The binder, an antibody Fv, covers a largely acidic patch of helices and neighbouring loops on an anti-sigma factor antagonist from Pseudonocardiaceae. All structures and binding changes here are computed, and none is confirmed by measurement.

Target: MTDGNEPPTTRISDSPGSSTVHVELVSNDEGRITLCGEIDHGVAPQLDDALDQLLAEGADRLVVDFQRLSFFDSACISALVRAHARVTERGGTVKLVNVDQYAHRVLQISGLLPLFDIEPET

Starting design: VH: QVQLVQSGAEVKKPGSSVKVSCKASGGSTRYLVISWVRQAPGQGLEYLGYITLRSGFTRYNQKFKGRVTITADKSTSTAYMELSSLRSEDTAVYYCARGDLSSSGDSLFDYWGQGTMVTVSS VL: DVVMTQSPLSLPVTLGQPASISCRSSQSLLSKSGNTKLYWFQQRPGQSPRRLIYKVSNRDSGVPDRFSGSGSGTDFTLKISRVEAEDVGVYYCMQKRHKPKTFGQGTKLEIK

Backbone model:
């Protein structure tokens, strides 16, 4: 049985073209945030919300999954930088996974490659 | 500077419900977490659960599953804890305590409300 | 639930003398990122709890330097180098590593 106050995760339709952020607590220590579709200023606040949930749960290892990400802009980049700062200032770690060539290039142009532990998409 | 002010003492009959409020002031509320902890007379501290003020995410101690509900009104920076099906064992001082998910370091339970005595007697 | 066991439960101390409070957890409090999620709180008579120490050994602002925390894994200690009259109260350890958060039973510090 799960914890009785297991919250509704942030739920958004999985319809094609939907842009959303999914959150999952993988373990007591590790949270996963999955970026889906286009993460712009309208959607980027969902990343902040997902992080709030994971930090409140006590996660100190954050994995941000780019597998389903098709586009992101400066709002998403700002949210990722905030997420990195908030996690690392508390002694935690942030890893970006499934980072394809497009996302890697955007992070490179933005000067963010040294900031993150990045696992490329294979 | 940061203050948590709770509603006043309550006397309740077994089987009824109580709702205690906790208003936060004197700081940013964007990443505020309000947790609830109780202390039976002469006893130790027992954790009940929390709410993230902005996103409304809750997590409860499973011991209280089905009896505790935590809500928030972010426009007034107020959290509420409702405990139902009250029993004499629920007689306790109920505290709210703050966390701030944006702050560097660790803000868990760094500020506490004054406590609300709830007495359950027939 | 993770059980936090404090020792002693009652601690009479002469003013000016050191005091030491032990806290043992039933499971390791070390996270995968290397943080140990152990906290200490003080509750003076008639008052709300006050956080003293976060993450084993970090004193909160305004906490006198006579308070220190140490330990690792499952075994933790709060020390007061010279007990003062204002230190009377109950001291609690708490863990945040495992759900739900749990407190020790408390150690009542008294001046003898």
């Amino acid at each position: 049985m799960t914890d009785g106050n297991e919250p509704p995760t942030t739920r958004i339709s999985d319809s094609p073209g939907s842009s959303t952020v999914h959150v999952e607590l993988v373990s007591n220590d590790e949270g996963r945030i999955t970026l889906c579709g286009e993460i712009d200023h309208g959607v980027a606040p969902q990343l902040d919300d997902a992080l709030d949930q994971l930090l409140a749960e006590g996660a100190d290892r954050l994995v941000v999954d780019f597998q389903r990400l098709s586009f992101f802009d400066s709002a998403c980049i700002s949210a990722l930088v905030r997420a990195h700062a908030r996690v690392t200032e508390r002694g935690g770690t942030v890893k970006l996974v499934n980072v394809d060539q497009y996302a890697h290039r955007v992070l490179q142009i933005s000067g963010l490659l040294p900031l993150f532990d990045i696992e490329p998409e294979t | 500077q940061v203050q948590l002010v709770q509603s006043g003492a309550e006397v309740k009959k077994p089987g009824s419900s109580v709702k205690v409020s906790c208003k936060a002031s004197g700081g940013s509320t964007r990443y505020l977490v309000i947790s609830w902890v109780r202390q039976a007379p002469g006893q130790g501290l027992e954790y009940l659960g929390y709410i993230t003020l902005r996103s409304g995410f809750t997590r409860y101690n499973q011991k209280f599953k089905g009896r505790v509900t935590i809500t928030a009104d972010k426009s007034t920076s107020t959290a509420y804890m409702e405990l139902s099906s009250l029993r004499s064992e629920d007689t306790a001082v109920y505290y709210c305590a703050r966390g701030d998910l944006s702050s560097s370091g660790d803000s868990l339970f760094d500020y506490w409300g004054q406590g609300t005595m709830v007495t359950v007697s027939s | 639930d993770v059980v936090m066991t404090q020792s002693p439960l009652s601690l009479p101390v002469t003013l000016g003398q050191p005091a030491s409070i032990s806290c043992r957890s039933s499971q390791s409090l070390l996270s995968k990122s290397g943080n140990t999620k152990l906290y200490w709180f003080q509750q003076r008579p008639g008052q709300s709890p006050r956080r003293l120490i976060y993450k084993v050994s970090n004193r909160d602002s305004g906490v006198p330097d006579r308070f220190s925390g140490s330990g690792s894994g499952t075994d933790f200690t709060l020390k007061i180098s010279r007990v003062e009259a204002e230190d009377v109260g109950v001291y609690y350890c708490m863990q945040k590593r495992h759900k739900p958060k749990t407190f020790g039973q408390g150690t009542k510090l008294e001046i003898k």

Numbering is sequential along each chain. Binder residues are marked heavy-chain or light-chain; all others belong to the target. Each mutant is compared with the current lead, initially the starting design.

## Mutant 1

Heavy-chain Phe57Asn removes a ring lying against Gln53 and Glu57, while light-chain Asn35Arg replaces a hydrogen-bond partner of the Arg90 and Gly91 backbones. Were the binder to take on both, the predicted result would be a loss of binding. No reliable pose emerges to explain why.

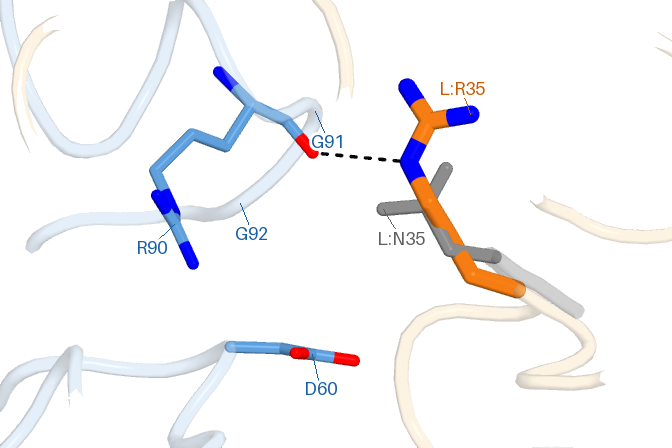
Light-chain Asn35Arg, old side chain gray and new orange, with target Asp60, Arg90, Gly91 and Gly92 in blue. Only one of the repeated predictions is pictured each time, with dashes for its possible hydrogen bonds; only those that persist from model to model count as bonds in the text.

## Mutant 2

Heavy-chain Arg59Thr replaces an arginine salt-bridged to Glu57. Modelled binding moves neither up nor down, and the lead stands. Threonine hydrogen-bonds to the same glutamate, which may compensate.

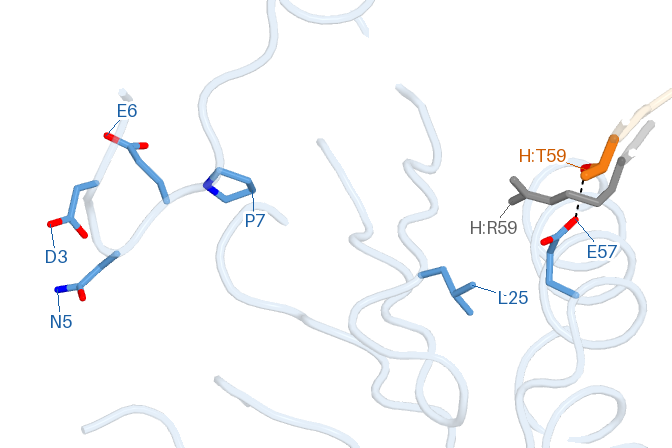
Heavy-chain Arg59Thr with target residues including Asn5 and Glu57.

## Mutant 3

Light-chain Arg97Tyr replaces an arginine salt-bridged to Asp29. In predicted binding, this mutant is greatly improved and becomes the current lead. Tyrosine lies against Asn28 and Asp29 and hydrogen-bonds to the latter, probably fitting this loop better than a flexible charge. The pose also shifts, bringing heavy-chain Ser55 into a hydrogen bond with Asp52.

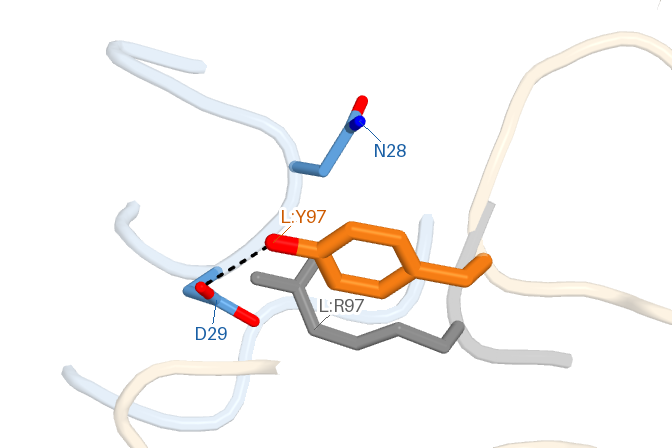
Light-chain Arg97Tyr with target Asn28 and Asp29.

## Mutant 4

Heavy-chain Leu101Ile reshapes a side chain resting on Asp52, Leu55 and Ala56. Computed affinity is retained, and the lead keeps leucine. Isoleucine covers the same residues and adds a backbone hydrogen bond to Arg86, suggesting that similar hydrophobic bulk suffices.

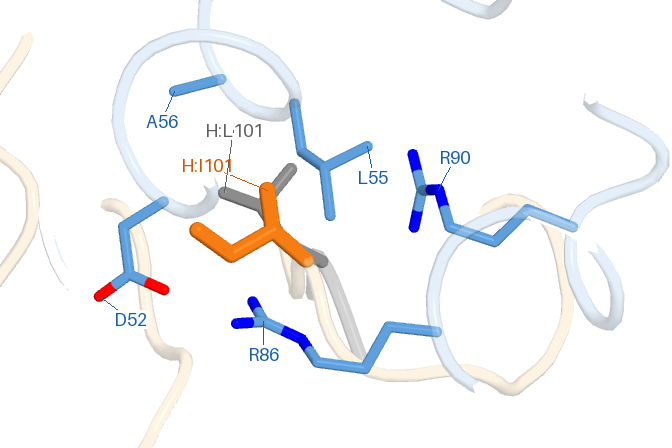
Heavy-chain Leu101Ile with target Asp52, Leu55, Ala56 and Arg86.

## Mutant 5

Heavy-chain Ser55Asp replaces a serine that touches Asp49 and hydrogen-bonds to Asp52. Adopting it would bring a large predicted loss of binding. Aspartate loses that bond and only grazes Asp49, probably because both target carboxylates repel it.

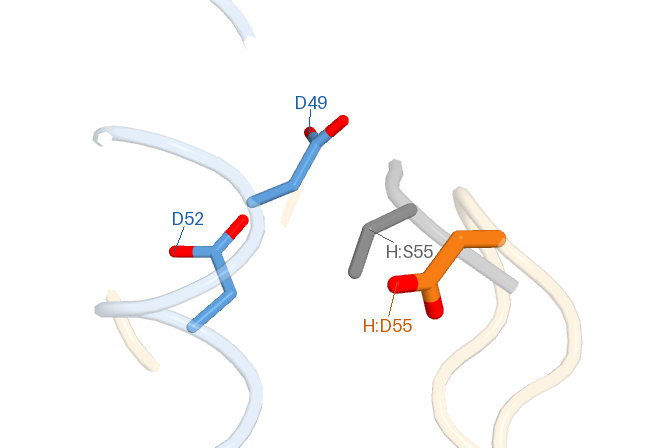
Heavy-chain Ser55Asp with target Asp49 and Asp52.

## Mutant 6

Heavy-chain Phe57Asn and Leu101Met replace the ring on Gln53 and Glu57 and the leucine on Asp52, Leu55 and Ala56. Modelled binding moves sharply downward. In a shifted pose, asparagine keeps only Gln53 and methionine only Leu55, with a new backbone bond to Arg86. Reduced packing is a plausible cause, though neither swap is isolated.

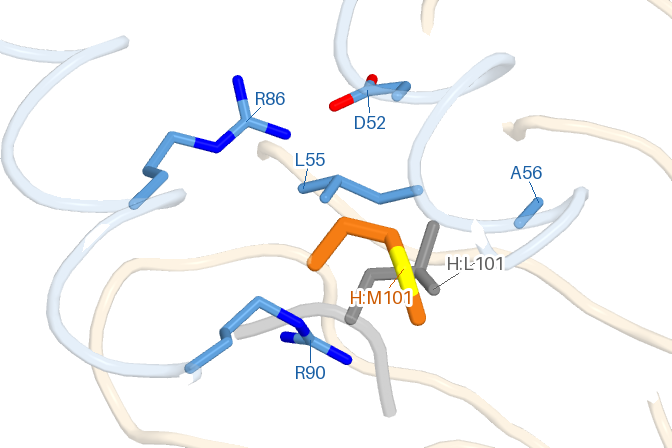
Heavy-chain Leu101Met with target Asp52, Leu55, Ala56 and Arg86.

## Mutant 7

Light-chain Ser31Arg and His98Phe change residues that skim Asp29 and Asn28, respectively. This mutant's predicted binding is impaired. Arginine settles against Asp29 and phenylalanine stays peripheral. Light-chain Lys32 loses its backbone bond to Asp29, so the added bulk may disturb the loop.

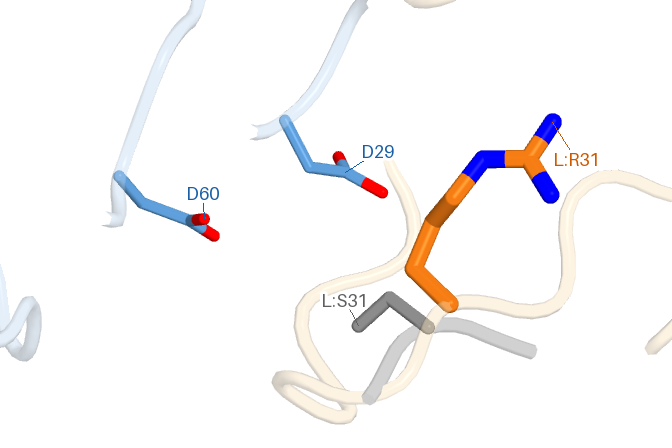
Light-chain Ser31Arg with target Asp29 and Asp60.

## Mutant 8

Heavy-chain Phe57Tyr and Leu101Tyr enlarge the residues covering Gln53 and Glu57, and Asp52, Leu55 and Ala56, respectively. Computed affinity is diminished. Both tyrosines keep those contacts, but heavy-chain Arg54 and Ser55 lose hydrogen bonds to Asp48 and Asp52. The larger groups perhaps unsettle the fit along the helix.

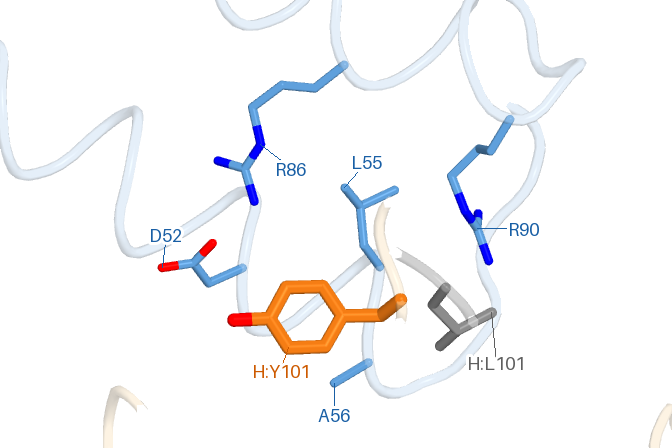
Heavy-chain Leu101Tyr with target Asp52, Leu55, Ala56 and Arg90.

## Mutant 9

Heavy-chain Ser104Pro and Gly105Glu replace a serine brushing Glu89 and a glycine without lasting target contact. Together they would bring a predicted improvement in binding, and both join the lead. Proline rests against Glu89, while the glutamate finds no stable partner. Proline may stiffen CDR-H3, but the credit cannot be divided.

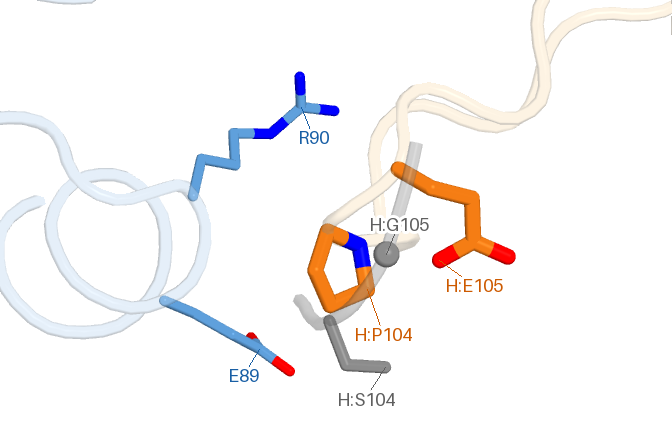
Heavy-chain Ser104Pro and Gly105Glu with target Glu89 and Arg90.

## Mutant 10

Heavy-chain Phe57Leu replaces the ring on Gln53 and Glu57, and light-chain His98Thr alters a marginal contact with Asn28. Modelled binding moves downward. Threonine remains marginal, whereas leucine no longer reaches Glu57, making the missing ring the likelier cause.

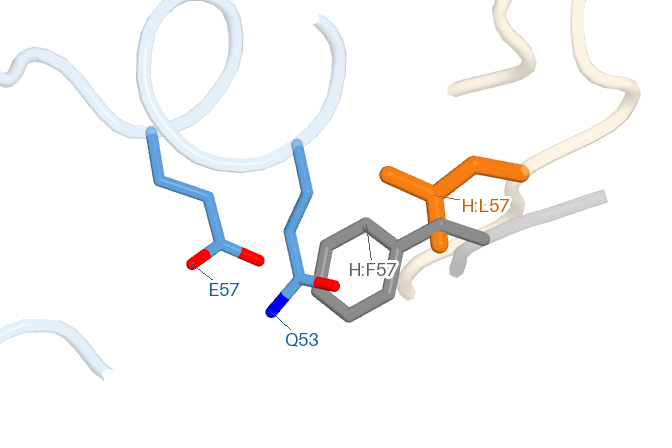
Heavy-chain Phe57Leu with target Gln53 and Glu57.

## Mutant 11

Light-chain Tyr97Asn removes the ring spanning Asn28 and Asp29. Binding is predicted to be impaired. Asparagine makes only a backbone hydrogen bond to Asn28, which suggests that tyrosine's packing and its bond to Asp29 matter.

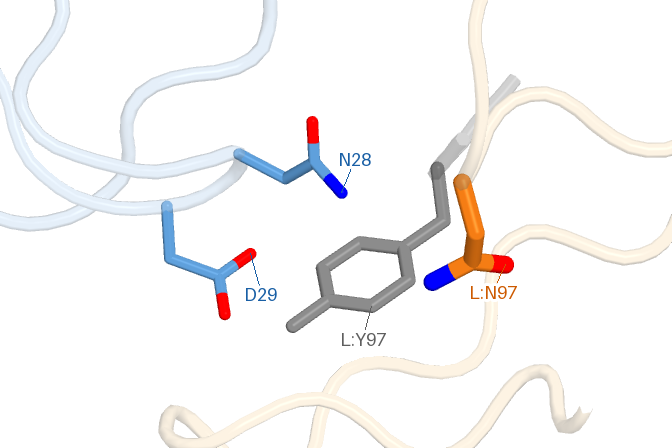
Light-chain Tyr97Asn with target Asn28 and Asp29.

## Mutant 12

Heavy-chain Gly99Glu adds a side chain at a CDR-H3 position with no persistent target contact. Computed affinity is improved, and the swap is carried forward. The glutamate forms a salt bridge with Arg90, so pairing with this basic residue probably explains the gain.

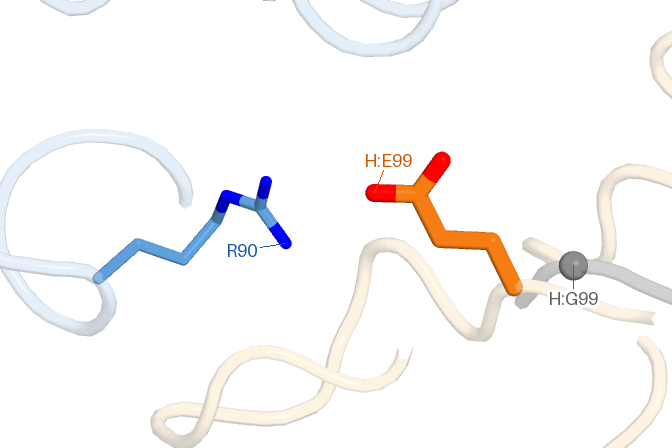
Heavy-chain Gly99Glu with target Arg90.

## Mutant 13

Heavy-chain Leu101Ala trims a residue that now covers Leu55 and Ala56 and bonds through its backbone to Arg90. Were the binder to take it on, a large loss of binding would be expected. Alanine instead touches Asp52 and makes a backbone bond to Arg86, apparently being too short to cover the hydrophobic patch.

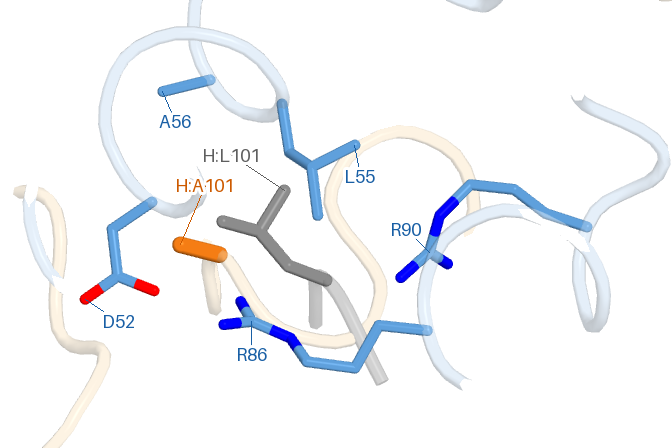
Heavy-chain Leu101Ala with target Asp52, Leu55, Ala56, Arg86 and Arg90.

## Mutant 14

Heavy-chain Arg59Asn replaces the arginine paired with Glu57, and light-chain Asn35His alters a glancing contact with Asp60. Modelled binding holds level, leaving the lead in place. The new asparagine hydrogen-bonds to Glu57 and histidine stays peripheral, again suggesting that a neutral donor can replace this salt bridge.

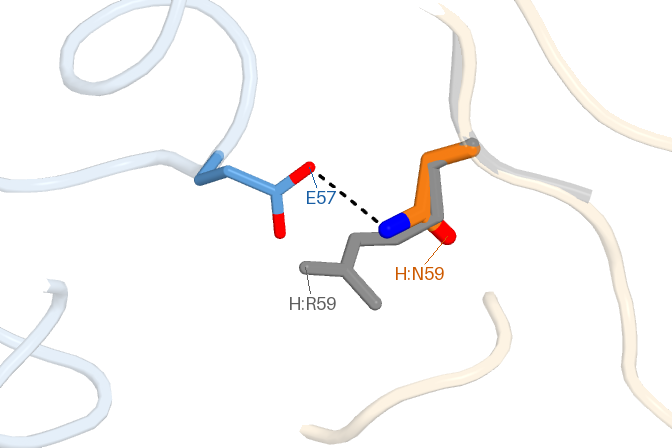
Heavy-chain Arg59Asn with target Glu57.

## Mutant 15

Heavy-chain Ser102Phe and light-chain Ser31Thr replace serines that graze Glu89 and Asp29, respectively. Predicted binding is essentially unchanged, and neither swap is kept. Phenylalanine scarcely reaches Arg90 and threonine only brushes Asp29, so both probably lie too far out to contribute.

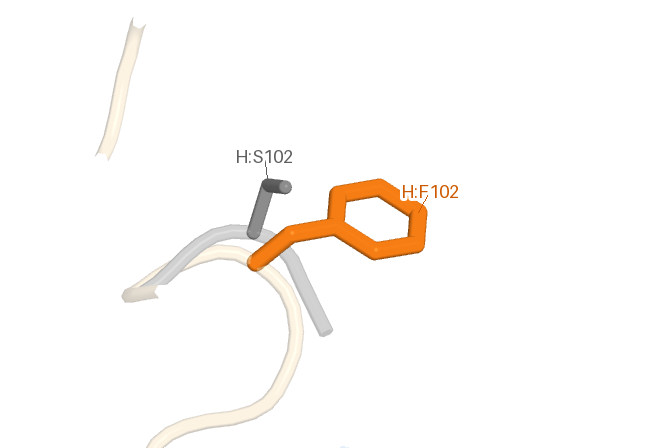
Heavy-chain Ser102Phe, with the old binder overlaid on the new pose and no target residue near enough to draw.

## The best design

Mutant 12 ranks highest, with far better predicted binding than the start. It carries light-chain Arg97Tyr and heavy-chain Gly99Glu, Ser104Pro and Gly105Glu.

Final design: VH: QVQLVQSGAEVKKPGSSVKVSCKASGGSTRYLVISWVRQAPGQGLEYLGYITLRSGFTRYNQKFKGRVTITADKSTSTAYMELSSLRSEDTAVYYCAREDLSSPEDSLFDYWGQGTMVTVSS VL: DVVMTQSPLSLPVTLGQPASISCRSSQSLLSKSGNTKLYWFQQRPGQSPRRLIYKVSNRDSGVPDRFSGSGSGTDFTLKISRVEAEDVGVYYCMQKYHKPKTFGQGTKLEIK

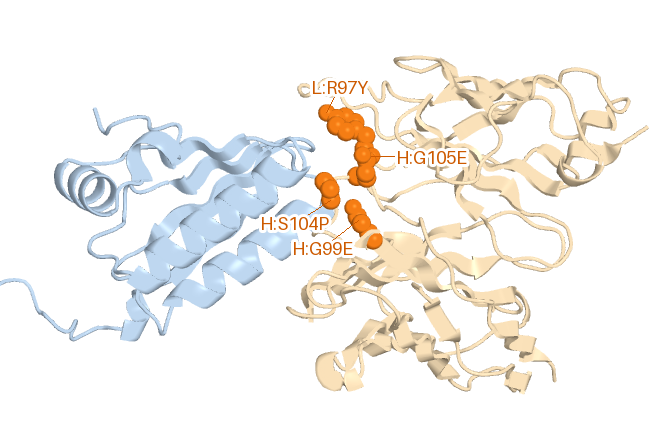
The final complex, target pale blue and binder pale orange, with side chains that differ from the start as orange spheres.

## What the target wants

The predictions favor tyrosine at light-chain 97 against Asn28 and Asp29, leucine or isoleucine at heavy-chain 101 over Leu55 and Ala56, and glutamate at heavy-chain 99 facing Arg90. Heavy-chain Pro104 and Glu105 are favored as a pair. Heavy-chain Phe57 seems worth keeping, although every replacement comes with a second swap.

Heavy-chain Arg54 pairs with Asp49 and Asp52, and light-chain Lys37 with Asp60, but neither is varied. At heavy-chain 59, a neutral hydrogen-bond donor serves Glu57 about as well as arginine.

The predictions argue most clearly against an acid at heavy-chain 55, beside the target's aspartates, and against a very small side chain at heavy-chain 101. Extra bulk at the rim, at light-chain 31, 35 and 98 or heavy-chain 102, brings no predicted benefit in the combinations tried.